# Editing a minibinder against a Pantoea 3'-5' exonuclease

The target is a 3'-5' exonuclease from Pantoea, or possibly one domain of it, and the binder is an 80-residue helical miniprotein.

Target sequence: MINQRNHIMIRVTALDSRPSAAIAAIAAVAFNPETGAIADQMYCPVDIESSQREGGTIGASAFKYWLRQSAESRSELLSDVSLELREALARLNLFVLRQGEFSNCPVWFKNLDNDAPIIYSAMAAAGIAPAWQYAHAHRASTLLEFIPVVVHGGCITICDRTSQNLLNDALHQSQLITSAWRALSAMSAAYLRSVPDHLVSVERP

Starting binder: MKTPAEEFVEVMDFAFNKARLMSKREKKKKLKKLQDMLPRLSPEEEEELDRLIDEYMEEKNGRGGLSESQLDFFKSIFGA

Here is the predicted structure of the unmutated complex.
Amino acid sequence: MINQRNHIMIRVTALDSRPSAAIAAIAAVAFNPETGAIADQMYCPVDIESSQREGGTIGASAFKYWLRQSAESRSELLSDVSLELREALARLNLFVLRQGEFSNCPVWFKNLDNDAPIIYSAMAAAGIAPAWQYAHAHRASTLLEFIPVVVHGGCITICDRTSQNLLNDALHQSQLITSAWRALSAMSAAYLRSVPDHLVSVERP
Amino acid sequence: MKTPAEEFVEVMDFAFNKARLMSKREKKKKLKKLQDMLPRLSPEEEEELDRLIDEYMEEKNGRGGLSESQLDFFKSIFGA
């Protein structure tokens, strides 16, 4: 079955490197990697105290990182409108569910050893199940490592970080994934055209 | 004799415990002091600092995290 659906890119501002990290913000982007269209986006500043109440931790690396940031960058974490952790996680789930009636939505994390375990740990602590399947969670860095020249201009370069804005990083990651996805799709189509017809399966995985 | 990392944690601990007693200007001075101390650390001193901050925070994490007043100073780092 061909399933035309948006993908979700998820990013987290975390106050520790461990999965138990207190969450300070969540961003998500719904995008179609075949067209590049951005369907929707969200940014939820999270009340740090509520993250701690759910077992969230603060560590040295996060403390030092934020001490090194500019006052402008730091102020992004102090939105006047912050949500309780449970509310922010519920909004993330609703955001994912809005992308379709099926729970087959592909979800992307920058790496599976940072943001992903932090979100999963926070959800488990809050008693909330993710709206996506674990099997459909993907690592953006893996795709980008294998397709290193898919950005406009021939290779992936480190963009000017607007390190102050989690949502902008999620948008950037979605653009990188879109570029890599299109390149991979074109290579797959070219390969399939080269294979004799009697050897091509018409079944989908 | 205190190492630079121990001195950092002492300033940090003071700020956390006295945040409600400090003016906005005093909080900014403590923040500036902590920020100025970081680049002066050697790699070995920075490794010691990481261990000391993690030990400090682990005690707080085991007690449910930073107290309300300690969190107020932590948040002021972001707002200063």
């Amino acid at each position: 079955m061909i399933n035309q659906r948006n993908h979700i890119m998820i990013r987290v501002t975390a106050l520790d490197s461990r999965p138990s990290a207190a969450i300070a913000a969540i961003a998500a982007v719904a995008f179609n990697p075949e067209t590049g269209a951005i369907a929707d986006q969200m940014y939820c500043p999270v009340d740090i105290e509520s993250s701690q109440r759910e077992g969230g931790t603060i560590g040295a690396s996060a403390f030092k990182y934020w001490l090194r940031q500019s006052a402008e960058s730091r102020s992004e974490l102090l939105s006047d409108v912050s949500l309780e952790l449970r509310e922010a996680l519920a909004r993330l789930n609703l955001f994912v569910l809005r992308q379709g009636e099926f729970s087959n939505c592909p979800v992307w994390f920058k790496n599976l050893d940072n943001d992903a375990p932090i979100i999963y740990s926070a959800m488990a602590a809050a008693g909330i199940a993710p709206a996506w399947q674990y099997a459909h969670a993907h690592r953006a860095s893996t795709l980008l490592e294998f397709i290193p020249v898919v950005v406009h201009g021939g290779c992936i370069t480190i963009c000017d970080r607007t390190s102050q804005n989690l949502l902008n990083d999620a948008l950037h990651q979605s653009q990188l994934i879109t570029s890599a996805w299109r390149a991979l799709s074109a290579m797959s189509a070219a390969y399939l055209r080269s294979v004799p017809d009697h050897l091509v399966s018409v079944e989908r995985p | 004799m205190k190492t630079p990392a121990e001195e950092f944690v002492e300033v940090m601990d003071f700020a956390f415990n006295k945040a409600r007693l400090m003016s906005k200007r005093e909080k900014k001075k403590k923040l500036k002091k902590l920020q100025d101390m970081l680049p002066r650390l050697s790699p070995e001193e920075e490794e010691e600092l990481d261990r000391l901050i993690d030990e400090y925070m682990e005690e707080k994490n085991g007690r449910g995290g930073l107290s309300e007043s300690q969190l107020d100073f932590f948040k002021s780092i972001f707002g200063a």

The site is mostly helical and runs from about target I48 to L78, with L15 and R18 contributing from a separate loop. It mixes hydrophobic side chains, charged residues and a glycine-rich loop. All structures here are modeled, so read every effect on binding as a prediction rather than a measurement.

Each design edits the current lead, which at first is the starting binder.

## Design 1: I53R and F78V

Predicted affinity following I53R and F78V turns out far lower. In the lead, binder I53 on helix 3 rests against target A60, while F78 on helix 4 sits among target W66, R74, L77 and L78. The edited binder has no reliable docked position, so there are no new contacts to compare.

Arginine brings a long, charged chain to a close contact, and valine removes most of a large hydrophobic group. Either could be responsible, and neither is kept.

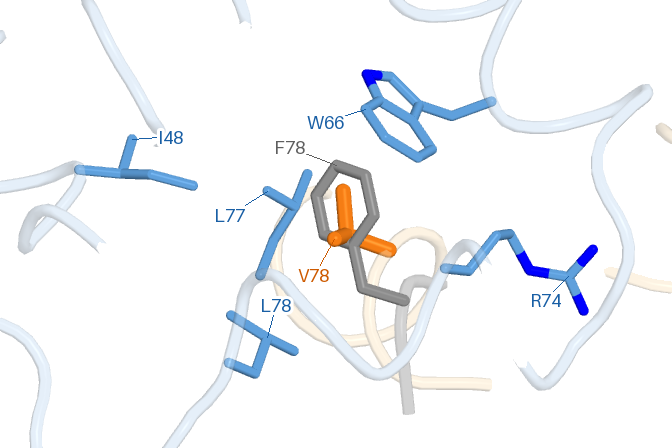
F78V beside target I48, W66, R74, L77 and L78, with the old side chain gray, the new one orange and target residues blue. Here and below, any dashes link polar atoms that lie close in one sampled model; some don't hold up in repeat predictions, and the text doesn't count them.

## Design 2: D54M and M57L

D54M with M57L is a probable impairment, according to the model. On helix 3, D54 hydrogen-bonds to the backbone of target A60, whereas methionine only grazes that residue. Leucine at 57 keeps methionine's contact with target I58 and adds G59, and binder N61 gains a hydrogen bond to the target I58 backbone.

The lost aspartate bond may matter, but the pair doesn't isolate it. The lead stays.

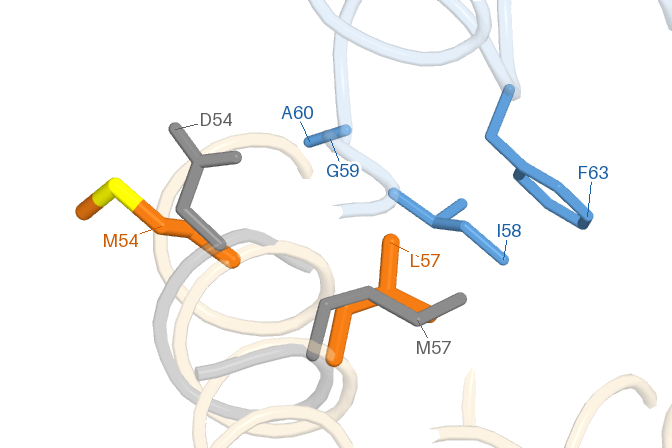
M57L and D54M near target I58, G59, A60 and F63.

## Design 3: M12E

For M12E, the predicted call is far worse. Binder M12 on helix 1 lies against target F63, and with glutamate there the model finds no convincing complex.

Binder F8, F16, F74 and I77 also surround that ring. The likely problem is burying a carboxylate in this oily cluster, where it would give up water for little in return. M12 stays.

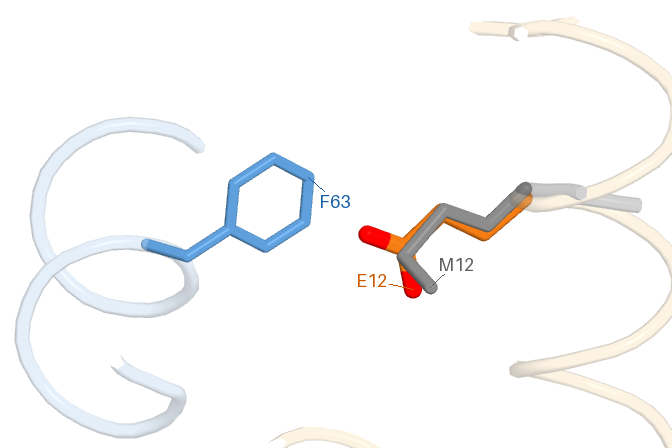
M12E next to target F63.

## Design 4: G65K

Computationally, the binder carrying G65K binds comparably to the current lead. G65, in the loop before helix 4, hardly reaches target Q52. Lysine lies along Q52 and hydrogen-bonds to its backbone.

A flexible, probably exposed side chain may pay about as much to settle into that bond as it gains. The edit is not carried forward here.

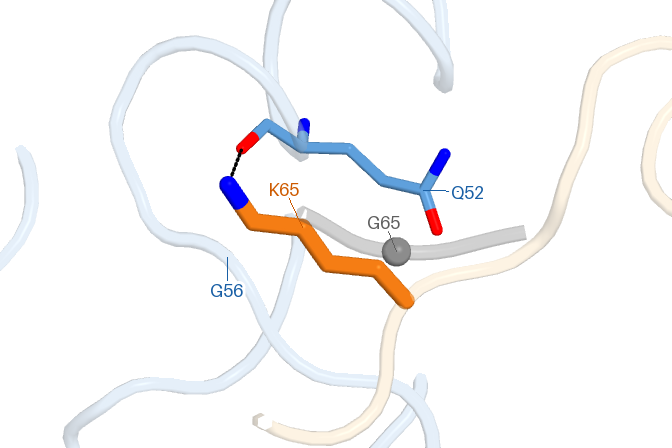
G65K near target Q52 and G56.

## Design 5: I53L

The prediction flags affinity as up for I53L. Isoleucine contacts target A60, and leucine reaches both A60 and K64. Nearby, binder N61 gains a hydrogen bond to the target I58 backbone, while binder D54 loses its bond to target A60.

Leucine branches farther from the backbone than isoleucine, which may suit both the helix and the space beside the target. I53L becomes the current lead.

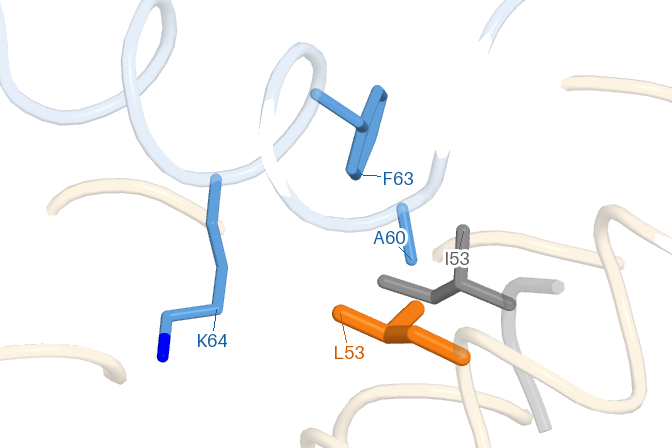
I53L beside target A60, F63 and K64.

## Design 6: A80F

Modeled affinity following A80F is essentially unchanged. The binder's terminal alanine has no lasting contact with the target. Phenylalanine settles against target L78, but binder M57 loses contact with target I58.

A ring on a mobile chain end may add little, or the two changes may cancel. A80 stays.

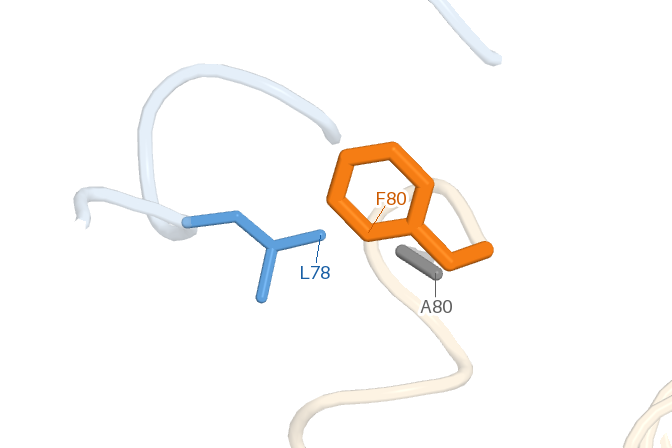
A80F next to target L78.

## Design 7: L38I and N61S

L38I with N61S is computed to be a probable impairment. On helix 2, L38 contacts target L67, and isoleucine keeps that and adds R68. On helix 3, N61 touches target T57 and hydrogen-bonds to the target I58 backbone, while the shorter serine holds neither contact. Binder E46 also stops packing against target K64.

An unfavorable approach between binder E68 and target E49 disappears, but that is not enough. The loss could come from either edit, and both are dropped.

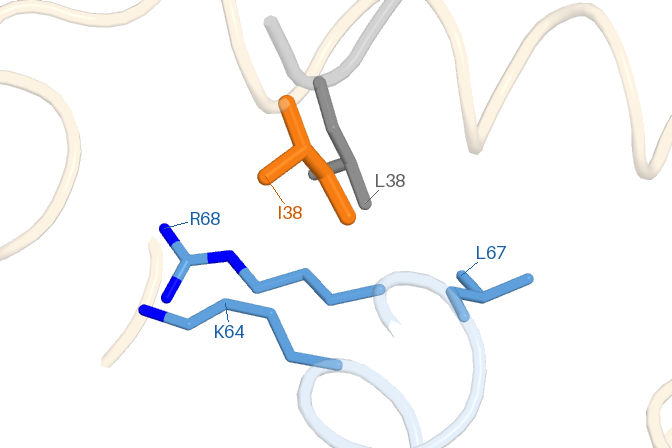
L38I near target K64, L67 and R68.

## Design 8: L53N

The model's call on L53N is no real difference. Asparagine keeps leucine's contact with target A60 but loses K64, as does the packing of binder E46. Meanwhile binder L38 picks up target K64 and R68, and binder L34 picks up target F63.

Asparagine is polar but branches at the same carbon as leucine, so shape may count for more than hydrophobicity here. The neighbors may also compensate. L53 stays.

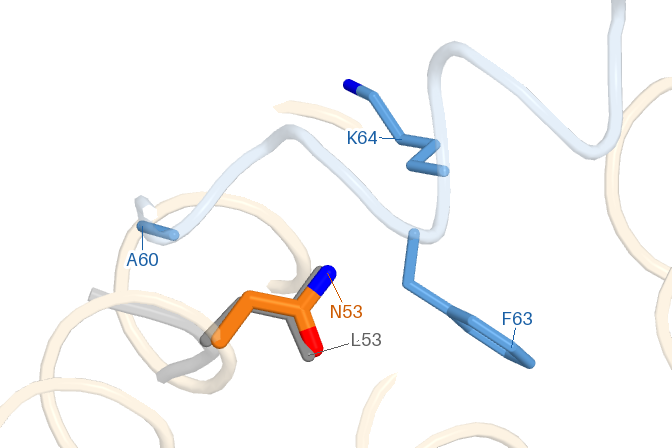
L53N beside target A60, F63 and K64.

## Design 9: G79E

In the calculation, the binder carrying G79E binds more favorably than the current lead. Just past helix 4, glycine only brushes target L78, whereas glutamate rests against it. Binder L31 replaces L34 against target L67, and binder E68 no longer crowds the like-charged target E49.

Glutamate's methylenes can cover a leucine while its charge stays in water, and replacing glycine may steady the tail. Since A80F also reaches target L78 without a gain, that contact may not be the whole explanation. G79E joins the lead.

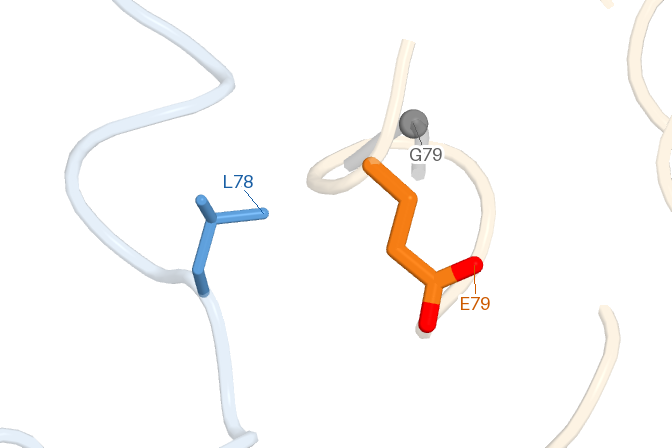
G79E next to target L78.

## Design 10: F16M

Predicted affinity comes back flat for F16M. Both side chains contact target F63 from helix 1. Binder L53 gains target A60, while binder F8 loses target F63 and binder L31 loses target L67.

A flexible hydrophobic chain apparently serves about as well as a ring here. F16 stays.

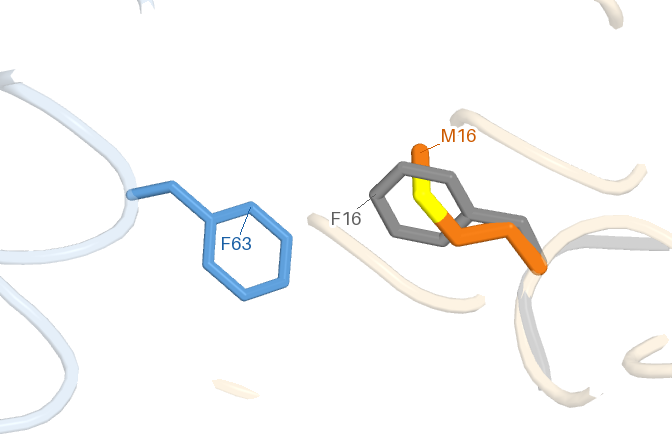
F16M beside target F63.

## Design 11: Q35W

Computed affinity following Q35W turns out lower. Q35 on helix 2 lies against target L67 and hydrogen-bonds to its backbone. Tryptophan does both and also reaches target R74.

However, binder F8 and L31 come off target L67, and binder E46 stops packing against target K64. The bulky indole probably gains its contact at its neighbors' expense. Q35 stays.

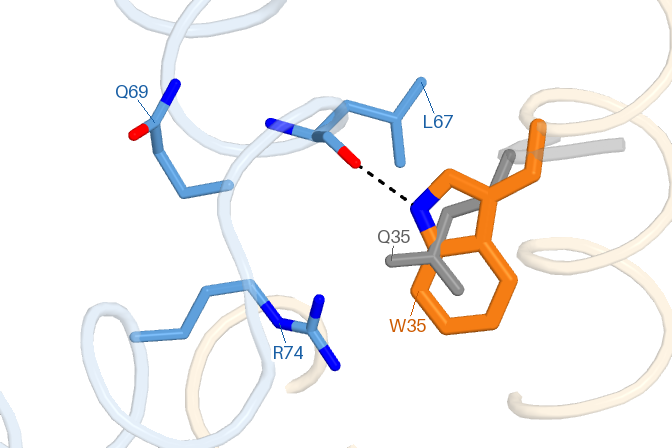
Q35W near target L67, Q69 and R74.

## Design 12: F78Y

The model reads F78Y as a probable impairment. In the current lead, F78 sits among target I48, W66, R74 and L77. Tyrosine keeps the last three but trades I48 for L78. Binder M57 shifts from target I58 to F63, binder L31 loses target L67, and binder E68 again approaches target E49.

The hydroxyl may fit poorly in this largely nonpolar pocket and displace the ring. F78 stays.

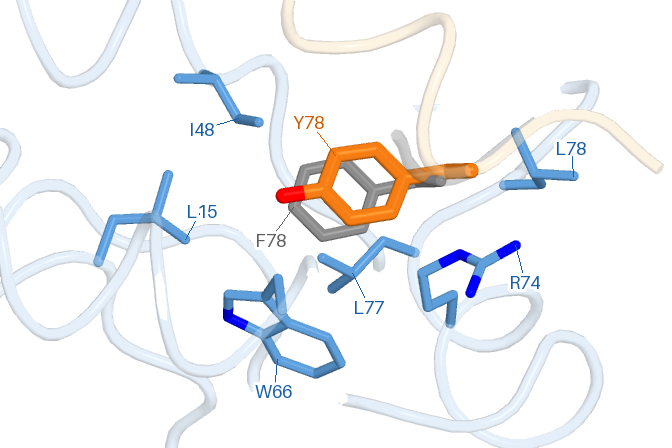
F78Y among target L15, I48, W66, R74, L77 and L78.

## Design 13: L34V and M57F

For L34V with M57F, the computed call is about even. L34 on helix 2 only skims target F63 and L67, while valine contacts L67 and binder L31 loses it. M57 covers target I58, G59 and A60, and phenylalanine covers I58, A60 and F63. Binder L53 also gains target A60.

Both edits could be neutral, or one could offset the other. The lead is unchanged.

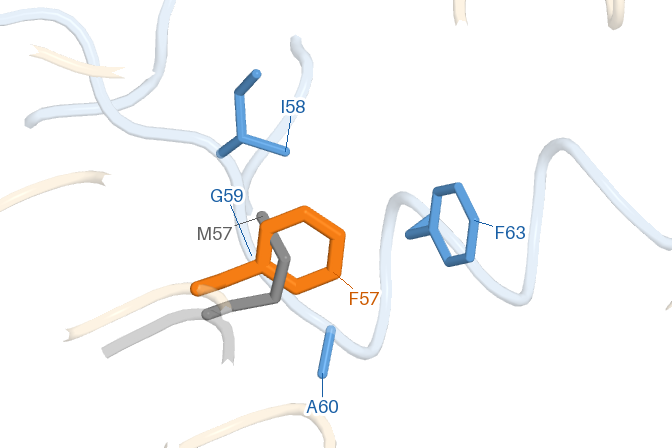
M57F near target I58, G59, A60 and F63.

## Design 14: M57F and G65K

Computationally, the binder carrying M57F and G65K compares favorably with the current lead. F57 keeps methionine's contacts with target I58, G59 and A60 and adds F63. Where glycine scarcely met target Q52, K65 lies against Q52 and G55 and hydrogen-bonds to the G55 backbone. Binder G64 gains a backbone-to-backbone hydrogen bond with target I58, while binder N61 lets go of target T57 and I58.

Together the edits may seat the binder's loop better along the target's. Neither has given a gain in its earlier setting, so the credit stays with the pair. Both enter the lead.

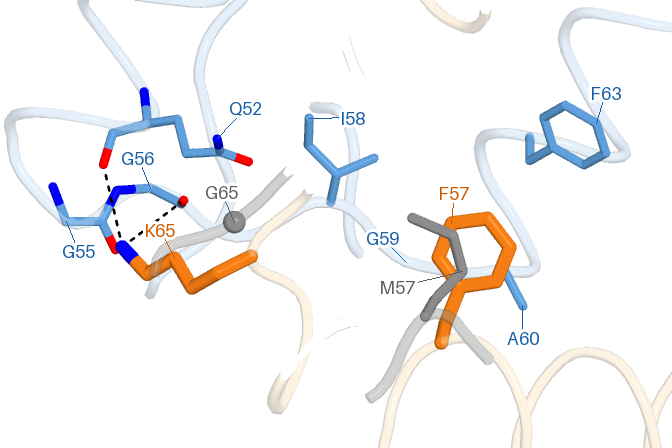
M57F and G65K along target Q52, G55, G56, I58, G59, A60 and F63.

## Design 15: K65V

The affinity prediction stays level for K65V. Valine keeps the contact with target Q52 but loses lysine's packing and hydrogen bond at target G55.

That suggests neither the bond nor the positive charge is essential. K65 stays.

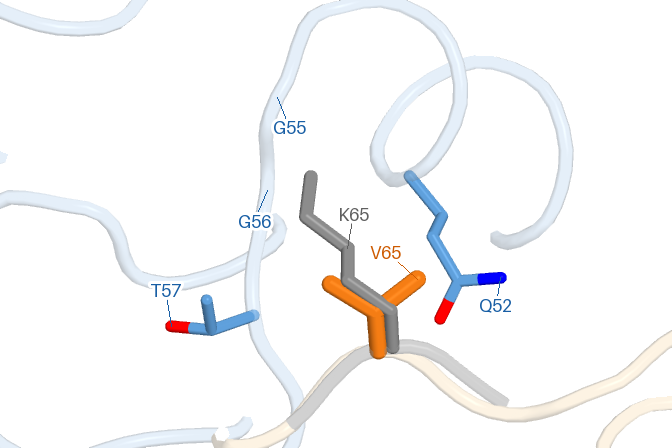
K65V near target Q52, G55, G56 and T57.

## The resulting binder

The best overall is design 14, carrying I53L, M57F, G65K and G79E. It is predicted to bind far better than the starting binder, with a confidently modeled interface.

Final sequence: MKTPAEEFVEVMDFAFNKARLMSKREKKKKLKKLQDMLPRLSPEEEEELDRLLDEYFEEKNGRGKLSESQLDFFKSIFEA

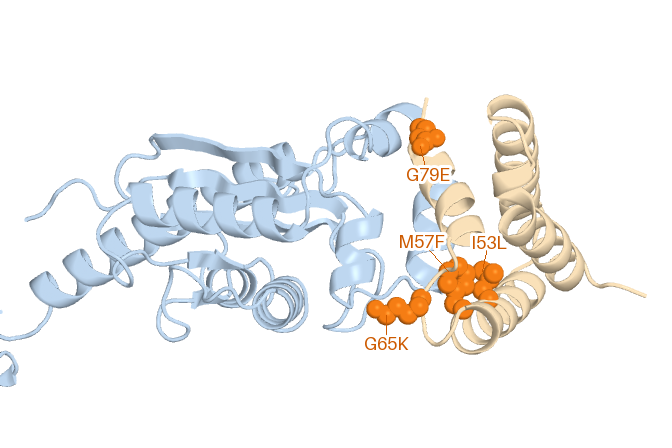
The final complex, with the target pale blue, the binder pale orange and side chains that differ from the start as orange spheres.

## What this target wants

The predictions favor hydrophobic cover over target F63 and L67, supplied by binder F8, M12, F16, L31, L38, F57, F74 and I77. Methionine can substitute at binder 16. Binder 78 does best as phenylalanine, in the pocket formed by target I48, W66, R74 and L77.

Around that core, the model retains salt bridges from binder E46 to target K64 and R68, D50 to target K64, and E58 to target R18, though no edit tests them. Binder Q35, G64, L66 and I77 add hydrogen bonds.

Leucine or asparagine suits binder 53, and F57 is favored alongside lysine or valine at 65. Glutamate is preferred to glycine at 79, although it makes no steady target contact in the final model.

The predictions argue against glutamate at binder 12, tyrosine at 78 and tryptophan at 35, and against the pairs I53R/F78V, D54M/M57L and L38I/N61S. An added contact often brings no predicted gain, so check what the neighbors lose.